# Editing a nanobody against NblA

The target was phycobilisome degradation protein NblA from Oscillatoriales.

Target sequence: MQVPTLYSHSLIAEVFGQAWNAGSLTVHQRQGLMVALLENTLNSEDYAAIDRLLHAVRRGWIKVTE

Starting nanobody, numbered sequentially along the chain: QVQLVESGGALVQPGGSLRLSCAASGFTDNEVLMRWYRQAPGKEREWVAAIIIILGLTTYEDSVKGRFTISRDDARNTVYLQMNSLKPEDTAVYYCAARGLPGSDDSGGSGEYDHWGQGTQVTVSS

A model of the two together, with the target as the first chain:
């Protein structure tokens, strides 16, 4: 199985699932989100997932951790 | 509608410091990424610094690391760029930009979610 070297398009689904399951976002996950947003390679589903994730952070449903 | 107004640009000597402000009006929870860009005369606009608003996470272009700091003031709905150890090469019009997310547009449309300010001039010369 060959995994593409493009980091950003698979990261968002992984981060969303991990954050929702754990109830928290780590420094590593947040740094990955920054890189993905700056590269501007995300599709509409990824942006929608990020929006839901950040909304959850604003509401306190997902905690920001170290 | 988001409107961005940059201010704080000035003439400074090399080695000096300056703090730019980017005041947002019409700002909603949709604007998640704020950035500073700059454009020197005769050159293309280049990225300088970015912050994810809700997370406070920052990153910088290599040539400004250690000299520039991006920050925010949620109470004032304002993002700052603190510029220290300024060099003639930093002379440019500085722009702030806000990136909204497509999913935050309740109309369900896709499109341009970047909003730009008018720019503020920074001149570094002896």

All structures and binding changes here come from a computational model's assessment of each variant's interface, and none was measured.

## Design 1: S104P

S104P, in the binder's CDR3, ranked about the same as the start, which remained the running best. Neither version could be placed reliably on the target, so contacts could not show what the stiffer proline did.

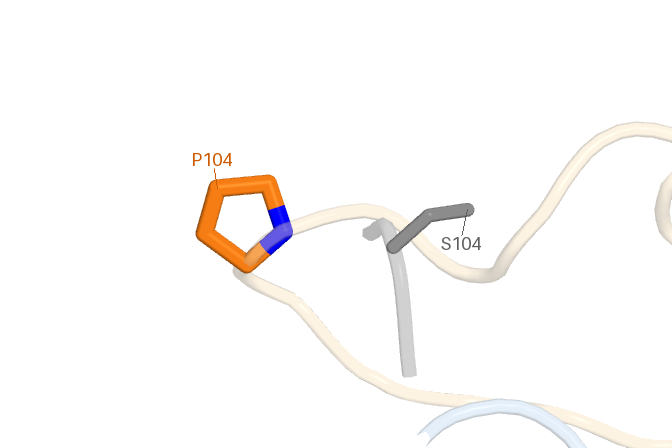
S104P, with the old binder laid onto the new pose, the old side chain gray and the new one orange; target residues, blue elsewhere, are too distant to be drawn. The close-ups each come from a single predicted structure, whose polar contacts are dashed; the description keeps to bonds found in a majority of the models.

## Design 2: T59V

T59V, in CDR2, was predicted to be harmful and was dropped. Valine replaced a hydroxyl with a methyl group, but with both poses uncertain, the loss could not be traced to a contact.

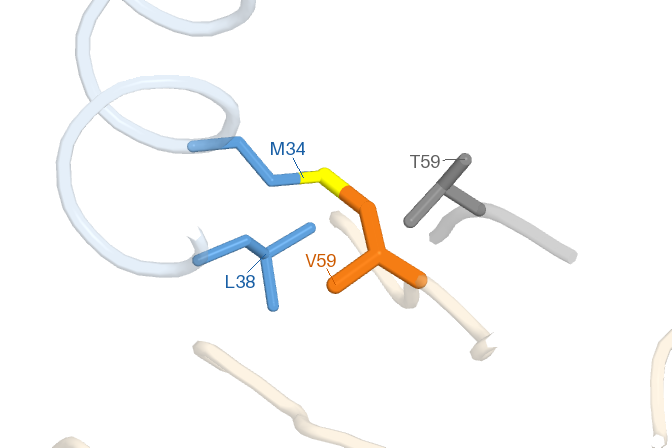
T59V with target M34 and L38.

## Design 3: L55M + G103R

L55M in CDR2 plus G103R in CDR3 left predicted binding essentially unchanged, and neither was kept. The pair added a flexible thioether and a positive charge without producing a credible binding mode.

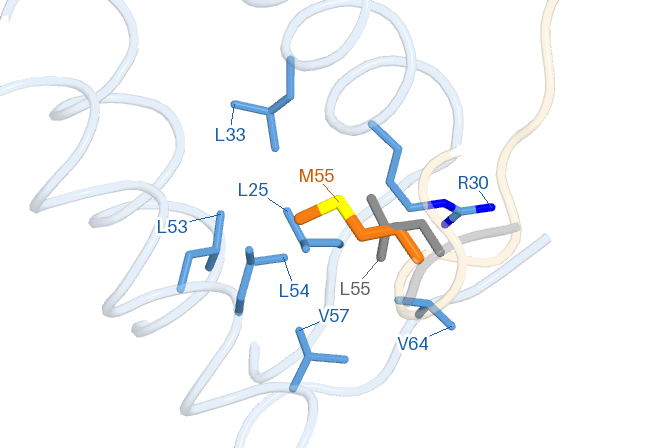
L55M among target residues including L25, R30, L54 and V57.

## Design 4: R99Q

R99Q, in CDR3, was predicted to be harmless but brought no gain, so the start stayed in place. The binder's position was unsettled with or without this positive charge.

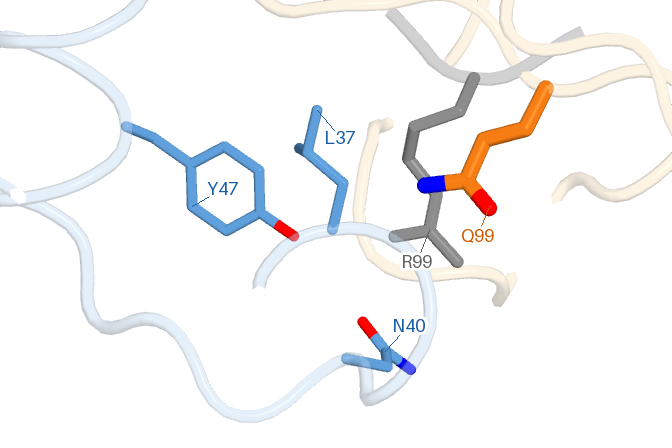
R99Q with target L37, N40 and Y47.

## Design 5: L33M

Predicted affinity fell with L33M, in CDR1, and leucine stayed. Methionine is longer and unbranched, but there was no dependable pose to show why that mattered.

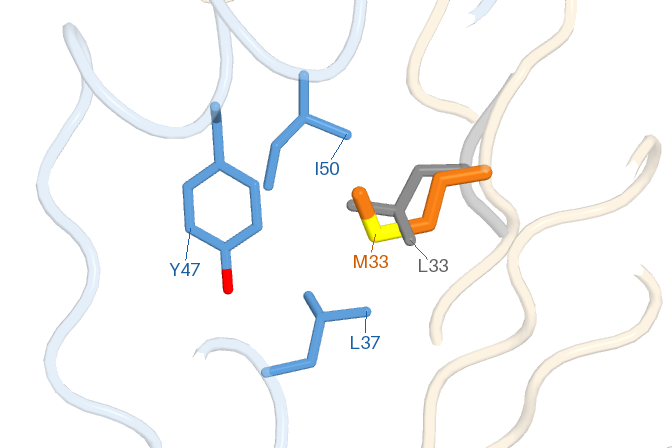
L33M with target L37, Y47 and I50, the old binder laid onto the new pose.

## Design 6: A50V

A50V, in CDR2, ranked worse than the start and was discarded. Valine may have been too bulky, although the uncertain placement of both versions left that a guess.

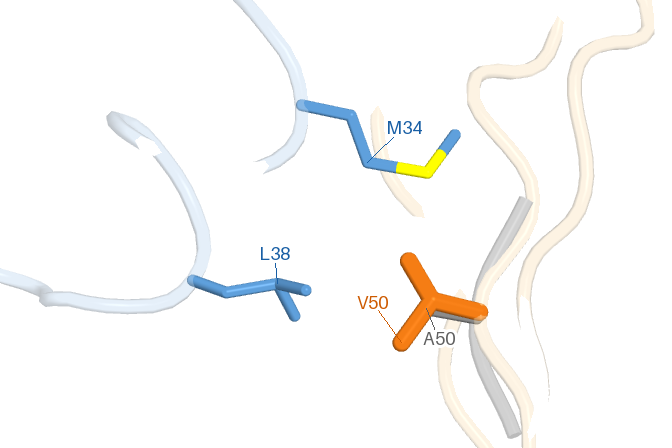
A50V with target M34 and L38.

## Design 7: I51Y + L101R

With I51Y in CDR2 and L101R in CDR3, predicted binding was weaker, and both were dropped. Aliphatic side chains gave way to an aromatic one and a charged one. No trustworthy pose emerged, and either edit could have been responsible.

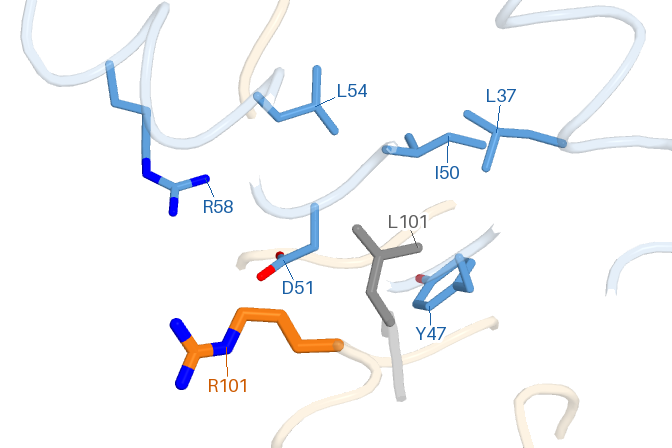
L101R among target residues including Y47, I50, D51 and R58.

## Design 8: E112A

E112A, in CDR3, ranked better and became the running best. For the first time the binder had a credible pose, with its A112 resting against target Y47. A small nonpolar side chain plausibly suited that aromatic ring better than glutamate, whose charge is costly to shield from water.

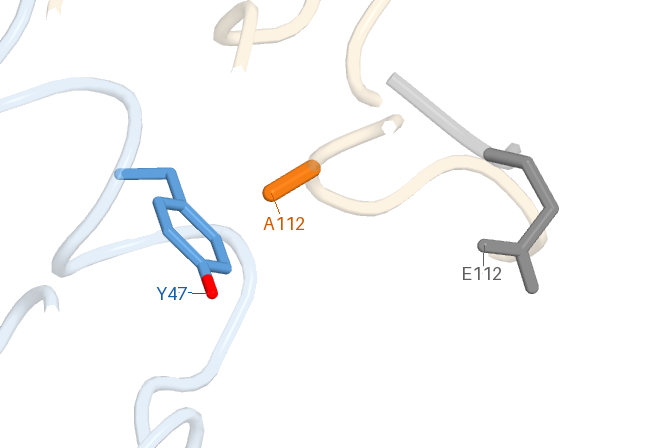
E112A with target Y47, the old binder laid onto the new pose.

## Design 9: L57F

Predicted affinity rose with L57F, in CDR2, which was carried forward alongside E112A. Leucine had lain against target R30 and M34; phenylalanine kept those contacts and also reached target Q31. Its broad ring probably covered more of this helical surface, where methionine and the long arms of arginine and glutamine make good aromatic partners.

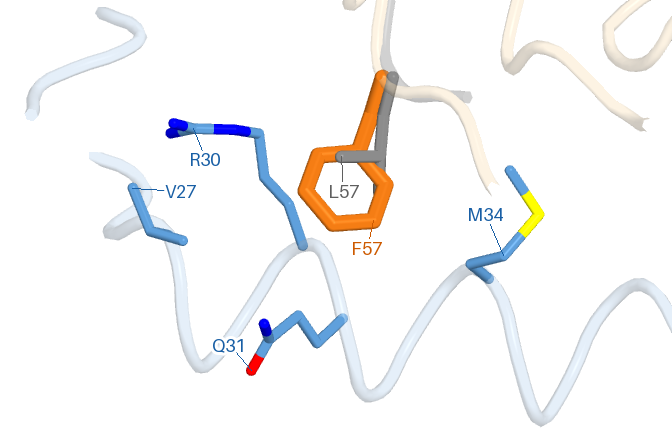
L57F with target V27, R30, Q31 and M34.

## Design 10: S104P

S104P, now made on the binder carrying E112A and L57F, ranked about level with the running best and was not kept. Neither serine nor proline touched the target consistently, which fit a position that contributed little to the interface.

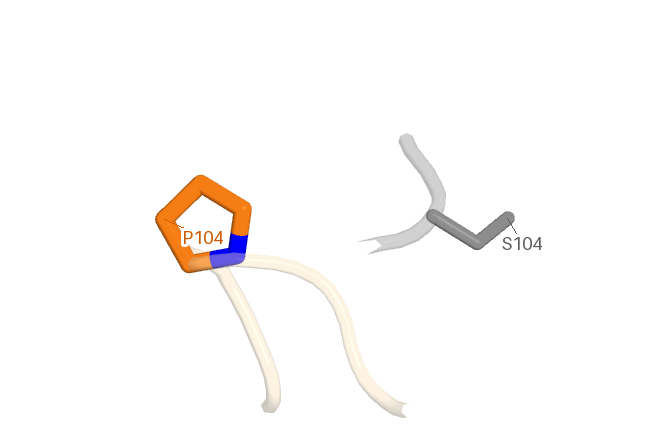
S104P, the old binder laid onto the new pose, with no target residue near enough to draw.

## Design 11: E31I + I54Q

E31I in CDR1 plus I54Q in CDR2 was predicted to be helpful, and both joined the running best. Binder position 31 had no lasting target contact before or after. Binder I54 had touched target L54 and R58, whereas Q54 retained only L54. Binder D29 also lost its contact with target R58.

These losses did not explain the gain. Removing a charge from CDR1 or placing a polar group at position 54 may have helped, but neither edit was tested alone.

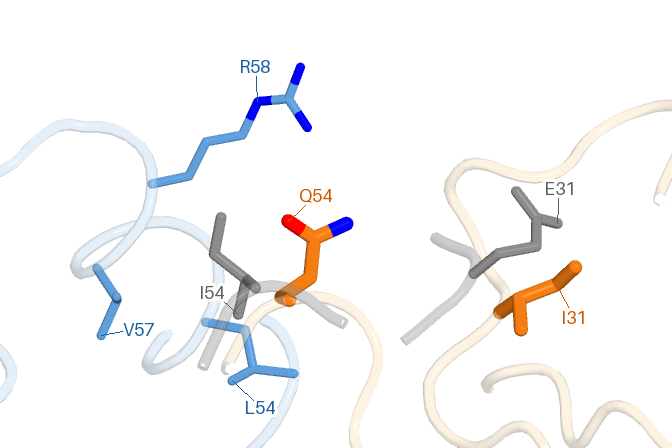
I54Q and E31I with target L54, V57 and R58.

## Design 12: L55F

L55F, in CDR2, made predicted binding far weaker and was rejected. Leucine had nestled among target L25, R30, L54 and V57, but with phenylalanine the binder could no longer be placed reliably. This mostly hydrophobic pocket probably lacked room for a rigid ring. The methionine in design 3 said little about that fit, since it came with another edit and before any settled pose.

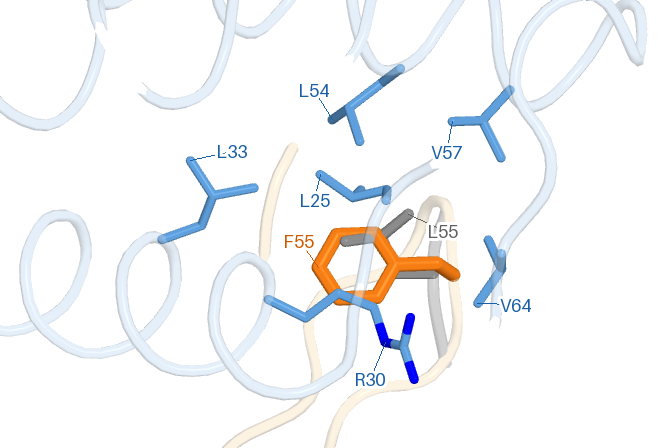
L55F laid onto the earlier design's pose, among target residues including L25, R30, L54 and V57.

## Design 13: R99Q

R99Q, repeated on the running best, ranked worse and was dropped. Arginine had hydrogen-bonded to the backbone of target L37 and leaned on target N40. Glutamine kept the backbone bond and added one to target Y47, but lost N40, so its shorter reach may have cost more than the new bond returned. The same edit had looked neutral in design 4, perhaps because there was then no settled interface to disturb.

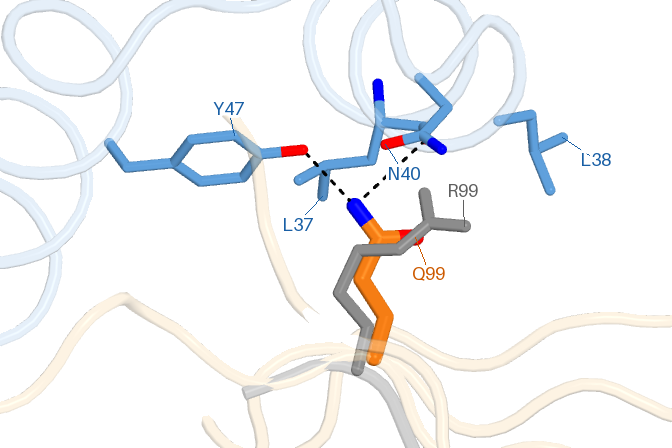
R99Q with target L37, L38, N40 and Y47.

## Design 14: R99L

R99L was predicted to be harmless, with no gain to displace the running best. Leucine gave up the hydrogen bond to the target L37 backbone and only grazed target L37, N40 and Y47. That bond therefore seemed dispensable: leucine held its rank without it, while glutamine had fallen despite keeping it.

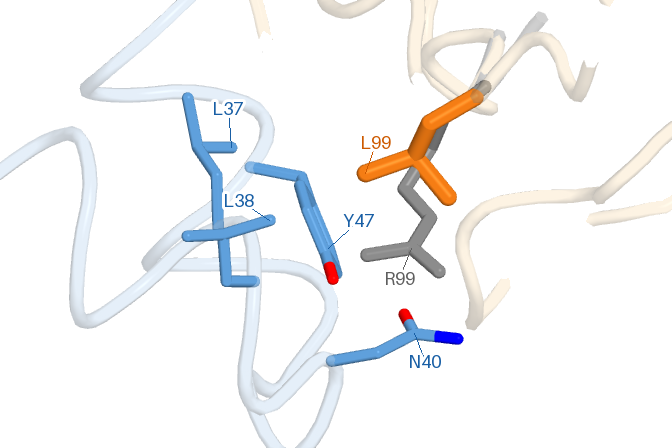
R99L with target L37, L38, N40 and Y47.

## Design 15: R99P

Predicted affinity fell sharply with R99P, and it was discarded. Where arginine had engaged target L37 and N40, the variant had no dependable pose at all. Since leucine was tolerated, lost charge was an unlikely cause. More probably, proline's restricted backbone and missing amide hydrogen distorted the base of CDR3.

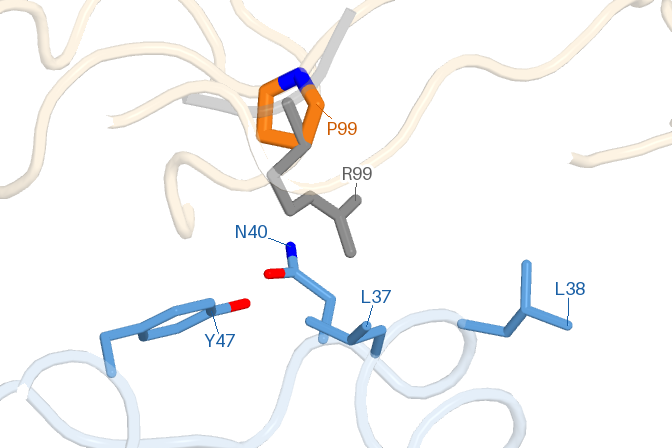
R99P laid onto the earlier design's pose, with target L37, L38, N40 and Y47.

## Design 16: R99K + A112G

R99K + A112G, both in CDR3, left predicted binding about the same, and neither was carried forward. Lysine lacked arginine's backbone bond, but lay against target L37 and Y47 and hydrogen-bonded to target N40. Glycine lost alanine's contact with target Y47. Both edits may have been neutral, or their effects may have cancelled.

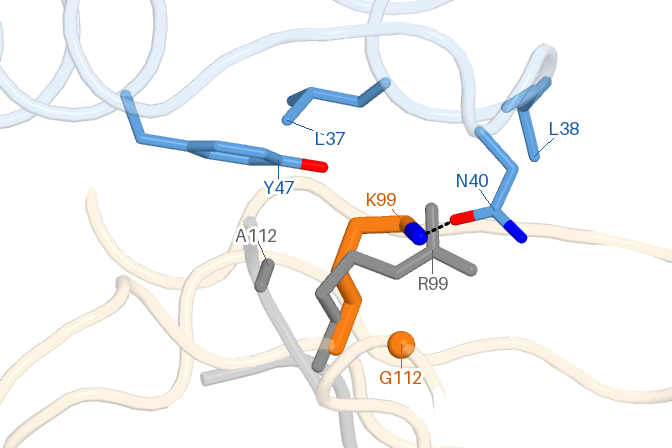
R99K and A112G with target L37, L38, N40 and Y47.

## Design 17: N30R + G108V

With N30R in CDR1 and G108V in CDR3, predicted binding was stronger, and both were kept. Binder N30 had made no persistent contact, whereas the new arginine formed a salt bridge with target D51. Binder position 108 had no regular target partner as either glycine or valine. A long, positive side chain reaching the carboxylate was the likelier explanation, but no design separated the edits.

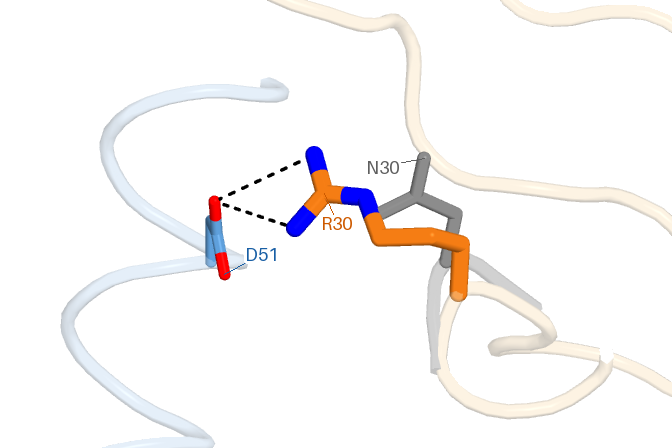
N30R with target D51.

## The final design

Design 17 was the best overall, carrying N30R + E31I + I54Q + L57F + G108V + E112A. It ranked far better than the start, and its interface was predicted with moderate confidence.

Final sequence: QVQLVESGGALVQPGGSLRLSCAASGFTDRIVLMRWYRQAPGKEREWVAAIIIQLGFTTYEDSVKGRFTISRDDARNTVYLQMNSLKPEDTAVYYCAARGLPGSDDSVGSGAYDHWGQGTQVTVSS

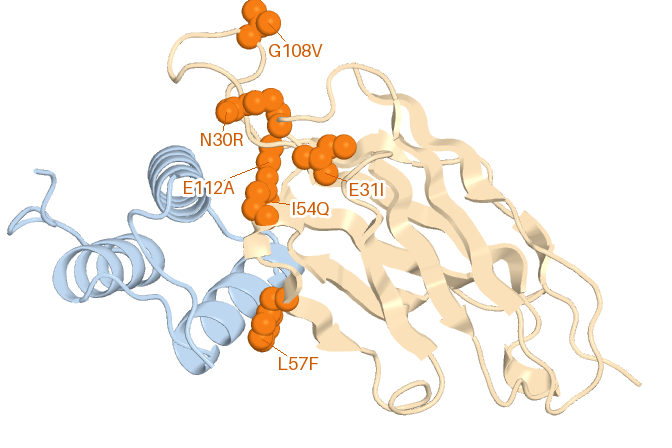
The whole final complex, with the target pale blue, the binder pale orange and the side chains that differ from the start as orange spheres.

## What this target wants from a binder

The predictions favored a largely hydrophobic surface over the target helix bearing M34, L37 and L38. Binder V32, L33, A50, I52 and T59 together covered target M34 and L37, while binder R35 and framework W47 met target L38. Nearby, the preferred binder residues were an aromatic at 57, against target R30, Q31 and M34, and leucine at 55, in the pocket lined by target L25, L54 and V57.

Around target Y47, the favored design placed nonpolar binder residues L101, P102 and A112, with a small, uncharged side chain preferred over glutamate at 112. Arginine at binder position 30 appeared to suit target D51, though that evidence came from paired edits. Binder position 99 accepted arginine, leucine or, alongside A112G, lysine, all of which kept some contact with target N40.

The predictions most strongly disfavored phenylalanine at binder position 55 and proline at 99, with a smaller penalty for glutamine at 99. L33M, A50V, T59V and I51Y + L101R also ranked worse, but were tried only before a reliable pose existed.